Researcher: The starting design is a 64-residue minibinder against a VapC family toxin, from a type II toxin-antitoxin system of a Euryarchaeota archaeon.

The target is: MSEEEAIEGGRLERIYLDTCVWCRLFDELDHERIMEEFRAIVRILDKARMGRLVIVKSEVLFYEISRMTGDERDTVERLIDEISDEMIRTTVKTKEVMEDLVSECGLNPVDALHIALAIEHDVDLFLTTDSEILNKRDCIEHYGVDVKNPVEYGAGIDGC

The binder starts as: NKEIKRVNRFLSEFLLGLLRAKPNGDEEAIEKYIEEFEKKRSKQPPYLAEKMEKRLKFYLEILQ

Co-folded model of the target and the binder:
């Protein structure tokens, strides 16, 4: 492997996990799809801990989590801080991108805010279990961020 | 139900403990967590004990 190939292969993918993805780890495991998503999320977190990818966090994520009334709220917050060292924050451009996503892709404002934040900070991949967001991925991806369910990300990880 | 909420909180903290211990290879911590889990489970009514047992097997399969 050439030095140039090794350097390029050393670039870490930067991933934004939606609130629903973080919370999946603490949901009831009463459906096969939920269990499959759980498995995929754990593998992604393990890769982040091994330094093979970067998971970002944001003030919007913590704001949504802080308004939760479930028993897992504090545990979710600690998990995010343990996994991620990179906090991304809104800029003056974030509102403009959010408004475009609402008008062009039909996203609700909170979803659009998460995605606009990811776009503004050059996140490679936005992971969500929300079908409303996933159904609009073709539109969102025109803005330069890939959108997937966690199971779709893990499909090639095991060398299949 | 207050007992279900206590079990759910316990399960959340147990998962976090396993997620912390696995990368460090801290088998002694994992064994201690499992021992505490089984003690908690033994005090639950059958339906919660069964839920806890299923959850433990799932977590250990994925995290080990």
């Amino acid at each position: 492997m050439s030095e140039e190939e090794a350097i390029e292969g050393g670039r870490l993918e930067r991933i934004y996990l939606d609130t629903c993805v973080w919370c999946r780890l603490f949901d009831e495991l009463d459906h096969e799809r939920i269990m499959e998503e759980f498995r995929a999320i754990v593998r992604i977190l393990d890769k982040a801990r091994m330094g093979r990818l970067v998971i970002v966090k944001s003030e919007v994520l913590f704001y949504e989590i802080s308004r939760m009334t479930g028993d897992e709220r504090d545990t979710v917050e600690r998990l995010i801080d343990e996994i991620s060292d990179e906090m991304i924050r809104t800029t003056v451009k974030t509102k403009e991108v959010m408004e475009d996503l609402v008008s062009e892709c039909g996203l609700n404002p909170v979803d659009a805010l998460h995605i606009a934040l990811a776009i503004e900070h050059d996140v490679d991949l936005f992971l969500t279990t929300d079908s409303e967001i996933l159904n609009k991925r073709d539109c969102i991806e025109h803005y330069g961020v890939d959108v997937k369910n966690p199971v779709e990300y893990g499909a090639g990880i095991d060398g299949c | 139900n207050k007992e279900i909420k206590r079990v759910n909180r316990f399960l959340s903290e147990f998962l976090l403990g396993l997620l912390r211990a696995k990368p460090n290879g801290d088998e002694e911590a994992i064994e201690k967590y499992i021992e505490e889990f089984e003690k908690k489970r033994s005090k639950q009514p059958p339906y919660l004990a069964e839920k806890m047992e299923k959850r433990l097997k799932f977590y250990l399969e994925i995290l080990q």

How does it sit?

Modeller: Binder helix 1 runs past target F26, T75, R78 and L79 toward D46 and R49. Helix 3 covers target L29, M35, F38 and V42, with salt bridges to E28 nearby. All structures and outcomes here are computed, with the predictions judged at the interface rather than measured.

Researcher: What do the binder mutations R55W and I62T do?

Modeller: The variant is predicted to bind worse than the start. W55 reaches target F38 and the L25 backbone but forfeits the E28 salt bridge. The smaller, polar T62 trades target F38 for R43, and the binder shifts.

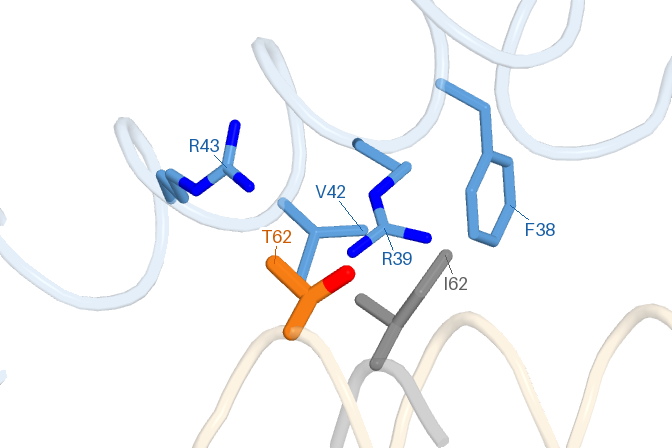
I62T beside target F38, R39, V42 and R43, with the old side chain gray, the new one orange and target residues blue. The close-ups each come from a single predicted structure, whose polar contacts are dashed; some don't hold up in repeat predictions, and the text doesn't count them.

Researcher: What about R9H, S12D and L19F?

Modeller: The modelled interface deteriorates. H9 still meets target D71 and F19 adds L45, but D12 loses T75. A charge beside the target's F26 ring may be costly.

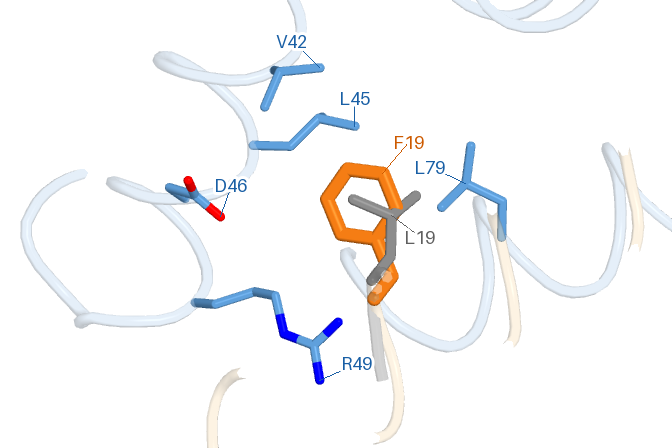
L19F with target L45, D46 and R49.

Researcher: And L16I, L19M and F58M?

Modeller: Predicted binding is worse. I16 keeps target L79 but leaves T75 and R78, while M58 leaves M35. M19 lies against target L45 and R49 without the former backbone hydrogen bond.

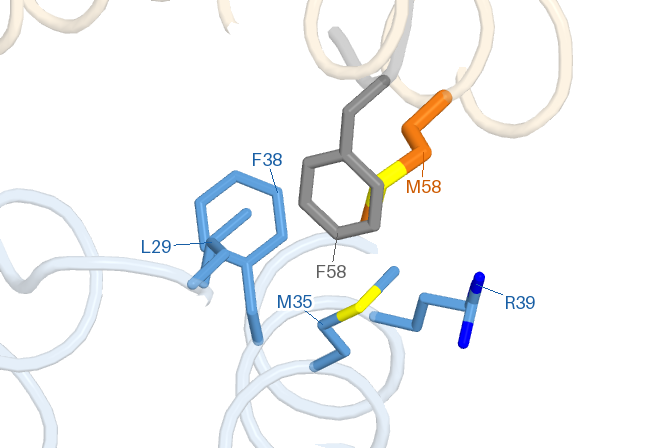
F58M with target L29, M35, F38 and R39.

Researcher: Suppose S12D comes with L16N?

Modeller: That is predicted to bind far worse, and the binder cannot be placed reliably. The original side chains cover target F26, T75 and L79, a largely nonpolar patch that probably suits these polar replacements poorly.

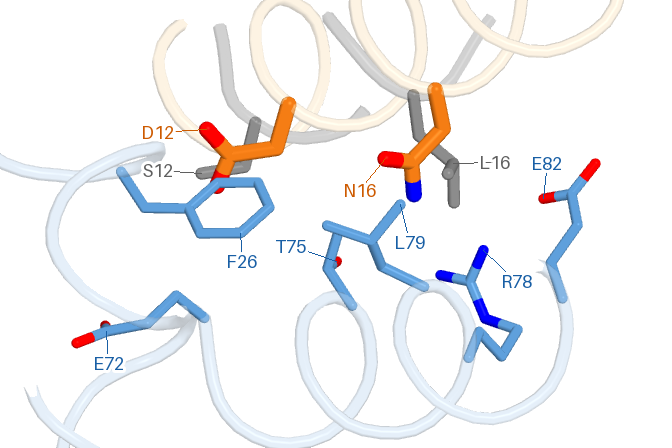
L16N and S12D near target F26, T75, R78 and L79.

Researcher: How do K22E and Y59F fare?

Modeller: The modelled interface deteriorates. F59 still touches target F38, but reversing the charge at 22 removes the salt bridge to target D46. Binder S12 and L16 also lose target T75.

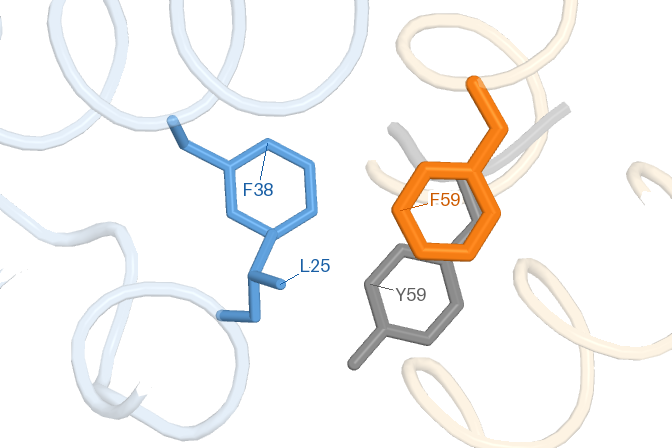
Y59F with target L25 and F38.

Researcher: What of L15F with K22N?

Modeller: It is predicted to bind worse. F15 gains target V42 at the expense of L25 and F26, and neutral N22 only grazes D46, so that salt bridge goes again.

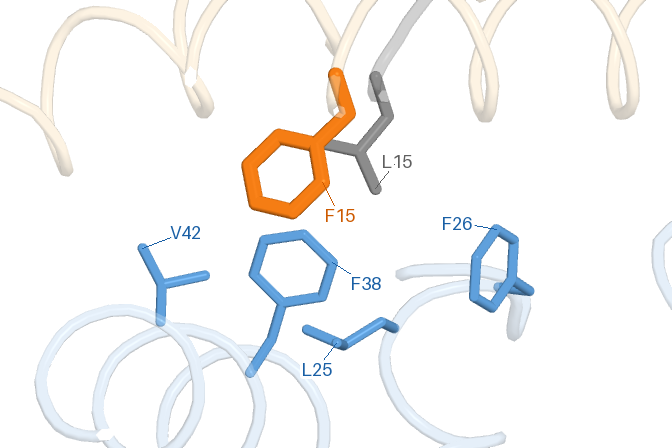
L15F among target L25, F26, F38 and V42.

Researcher: And R9N with F58W?

Modeller: The modelled interface deteriorates sharply, leaving the binder's position uncertain. R9 originally touches target D71, and F58 sits among L29, M35, F38 and R39. Tryptophan may be too bulky there, though its effect isn't isolated.

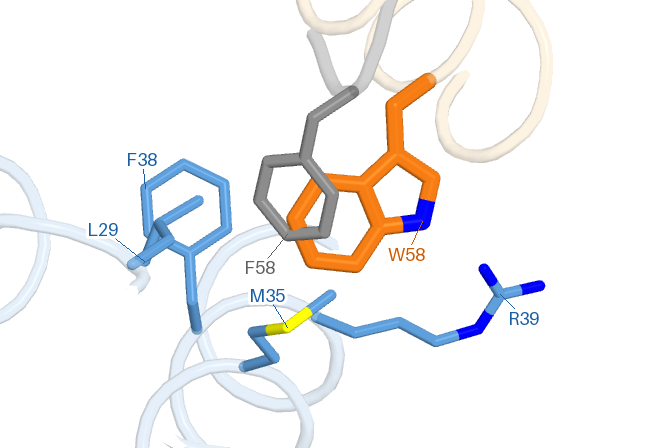
F58W with target L29, M35, F38 and R39.

Researcher: What happens with I62E and L63F?

Modeller: The modelled interface improves, and this becomes the running best. E62 gives up target F38 and V42 but forms a salt bridge with R39. F63 covers both of those, where leucine only brushed V42. The pair plausibly matches charge to charge while keeping the hydrophobic patch covered.

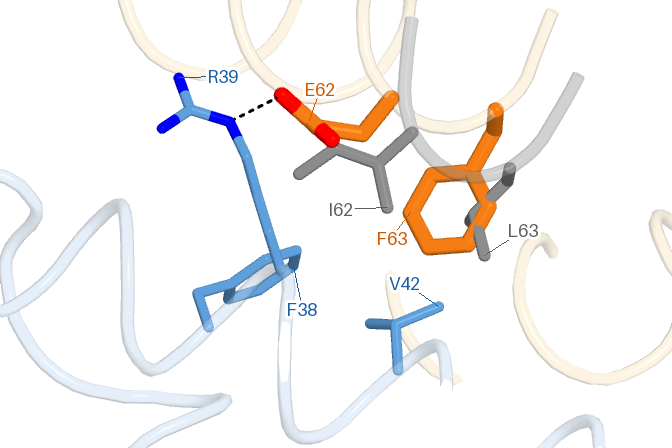
I62E and L63F with target F38, R39 and V42.

Researcher: Building on that, what do I4R, S12A and K51M do?

Modeller: The variant is predicted to bind worse. R4 gains a salt bridge to target E28 as M51 loses one, and A12 adds target E72 to F26 and T75. These contacts don't explain the decline.

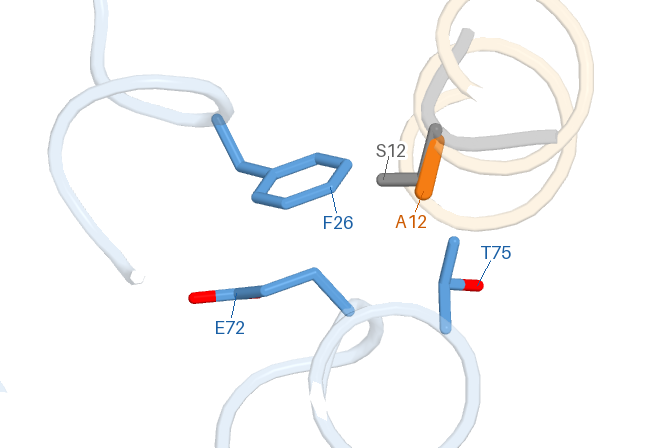
S12A with target F26, E72 and T75.

Researcher: And S12L with E28K, at the binder's own E28?

Modeller: Predicted binding is far worse. Binder position 28, in helix 2, has no lasting target contact either way. L12 reaches target L79, but the binder moves and N8 and R9 lose target D71. The larger side chain may force that rearrangement.

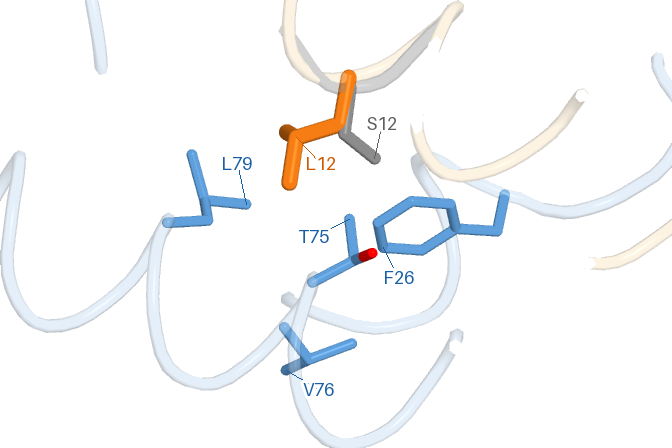
S12L near target F26, T75 and L79, with the old binder overlaid on the new pose.

Researcher: What about P23E and F58V?

Modeller: This variant is predicted to bind better and becomes the running best. E23 turns proline's simple contact with target R49 into a salt bridge. Compact V58 keeps target F38 and trades L29 and M35 for R39. The binder resettles, with N8 moving from target D71 to F26 and L16 reaching E82.

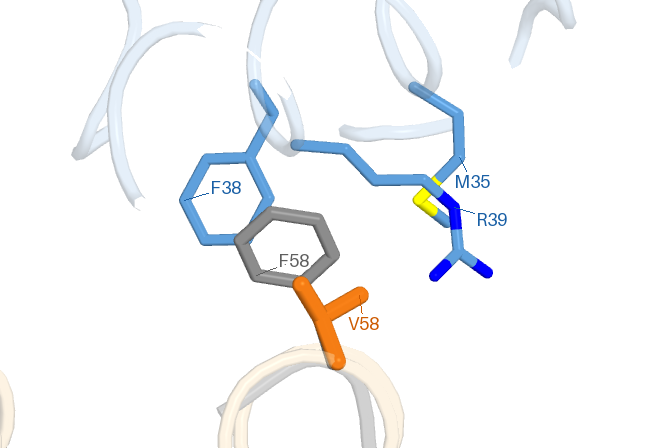
F58V near target M35, F38 and R39, with the old binder overlaid on the new pose.

Researcher: Then N8M, M52L and R55K?

Modeller: The modelled interface improves, so all three join the running best. M8 keeps target F26 and adds E72, while binder L11, L15 and L19 gain target F26, L25 and L45, respectively. That wider nonpolar coverage may outweigh K51's lost salt bridge. K55 preserves arginine's hydrogen bonds to the target's L25 and D27 backbone, and position 52 stays off the interface.

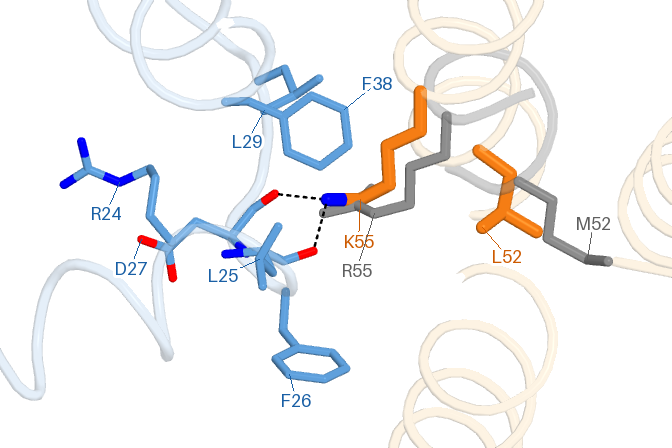
R55K and M52L, with target L25, D27, L29 and F38.

Researcher: How about R9M with K54H?

Modeller: It is predicted to bind far worse, with no dependable placement. In the running best, R9 only skims target T75, whereas K54 lies against L29 and M35 and hydrogen-bonds to the L29 backbone. Histidine may lack the reach for that.

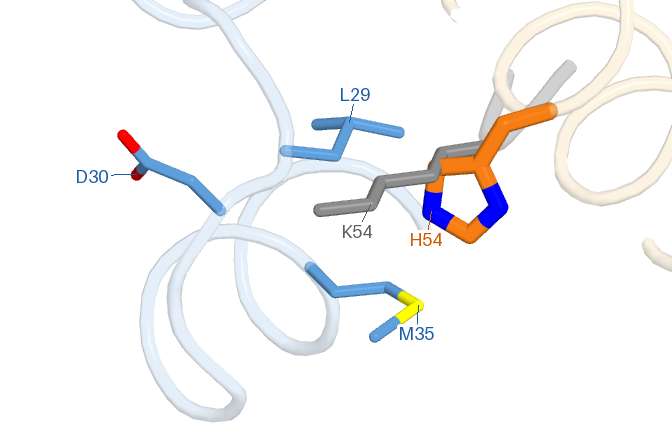
K54H with target L29, D30 and M35.

Researcher: And L15Q with L16V?

Modeller: The modelled interface deteriorates greatly. Polar Q15 only brushes the hydrophobic surface around target L25, where leucine rests. The shorter V16 keeps target E82 but loses L79 and I83.

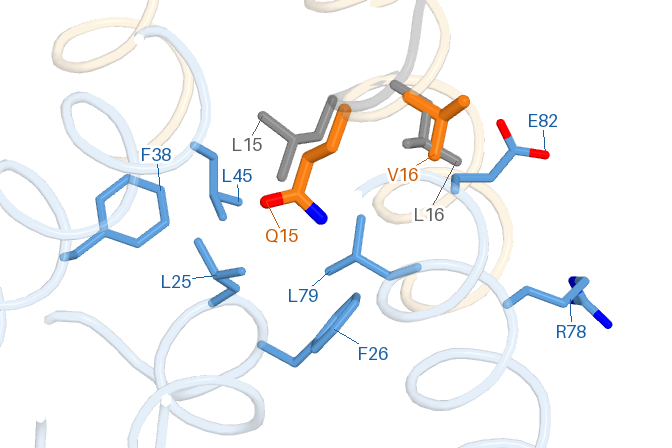
L16V and L15Q with target L25, F26, L79 and E82.

Researcher: What if L16V accompanies E13K?

Modeller: Again, predicted binding is far worse. K13 cannot keep glutamate's salt bridge to target R78, and V16 loses the same nonpolar contacts. New salt bridges elsewhere appear not to compensate.

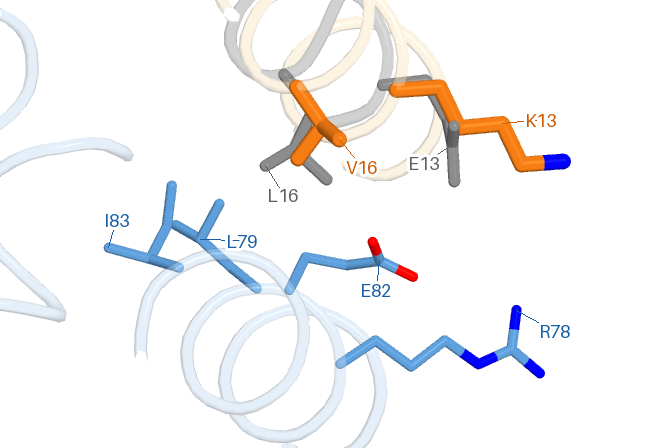
L16V and E13K with target R78, L79, E82 and I83.

Researcher: What do K5L and E23D do?

Modeller: They are predicted to make binding far worse. D23 retains the salt bridge to target R49. L5 touches target D71 and E72 but cannot pair with their charges, so losing lysine's bridge to D71 is the likelier cause.

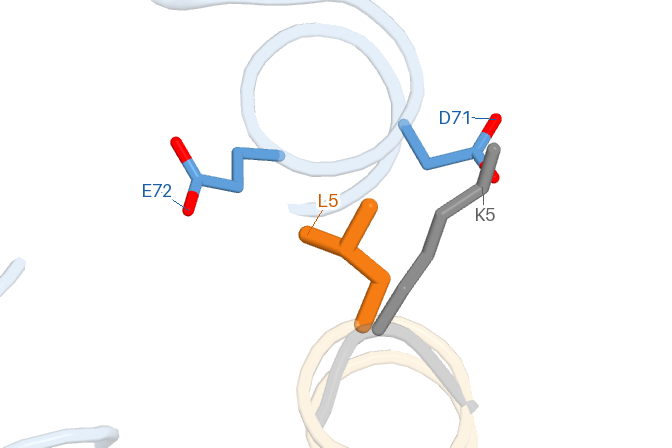
K5L with target D71 and E72.

Researcher: And L19T with V58L?

Modeller: The modelled interface deteriorates severely, and the binding position becomes unclear. Threonine may be too short to replace L19 against target L45, D46 and R49, while leucine may crowd V58's place among M35, F38 and R39.

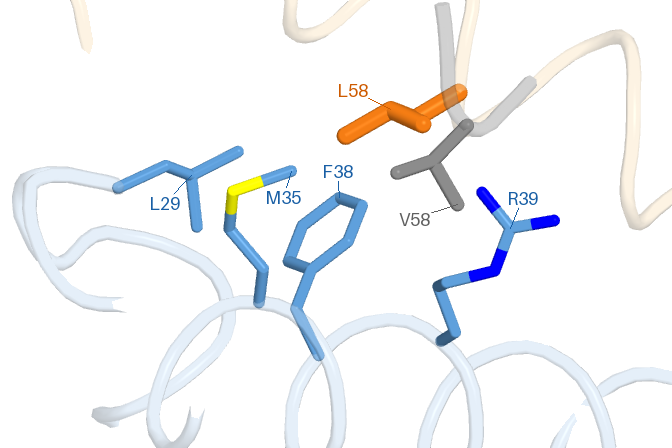
V58L with target L29, M35, F38 and R39.

Researcher: What about R9E and E23Q?

Modeller: Predicted binding is essentially unchanged, and the running best stays. E9 remains peripheral. Q23 replaces the target R49 salt bridge with a backbone hydrogen bond and touches M50. Binder E13 loses its bridge to target R78, while K51 regains one to E28.

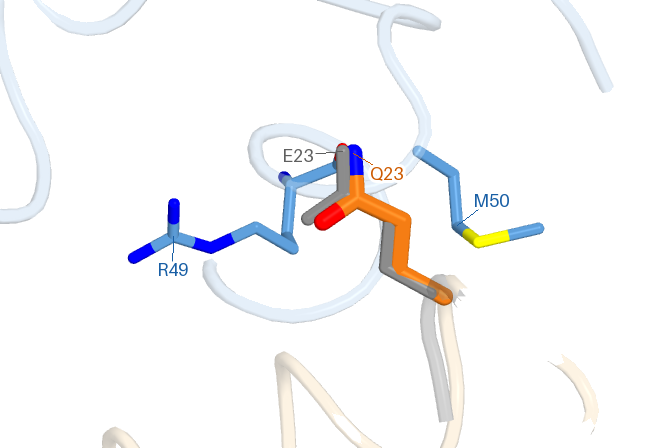
E23Q with target R49 and M50.

Researcher: Which design comes out best overall?

Modeller: The one carrying N8M, P23E, M52L, R55K, F58V, I62E and L63F. It is predicted to bind far better than the start, with a confidently modelled interface.

Its sequence is: NKEIKRVMRFLSEFLLGLLRAKENGDEEAIEKYIEEFEKKRSKQPPYLAEKLEKKLKVYLEEFQ

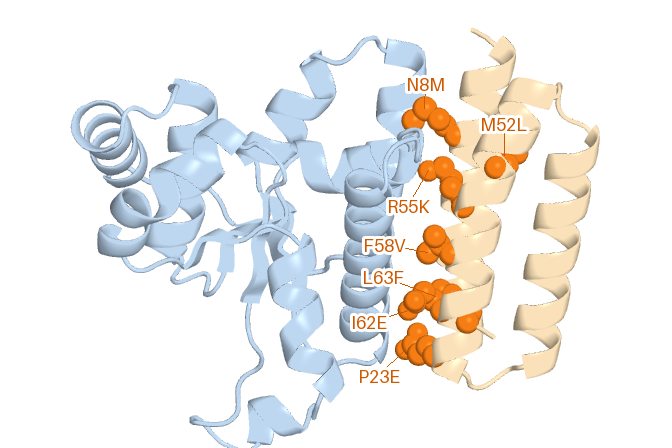
The final complex, with the target pale blue, the binder pale orange and side chains that differ from the start as orange spheres.

Researcher: So what does this target want from a binder?

Modeller: The predictions favor hydrophobic coverage edged with complementary charges, though mutations come in groups, so individual credit is inferred. On helix 1, that means methionine at 8 against target F26, serine at 12, and leucines at 15, 16 and 19 against target L25, L79 and L45. On helix 3, it means compact valine at 58 and aromatics at 59 and 63 over target F38 and V42.

Around these, they favor binder K5 opposite target D71, K22 opposite D46, and E62 opposite R39 and R43, with K54 and K55 bonding to the backbone of the target's L25 to L29 stretch. Binder E13 suits target R78, although that bridge seems dispensable, and glutamate or glutamine at 23 suits R49.

They disfavor shorter or polar replacements for those leucines, bulk or negative charge at 12, tryptophan at 58, and removing the lysines at 5, 22 and 54.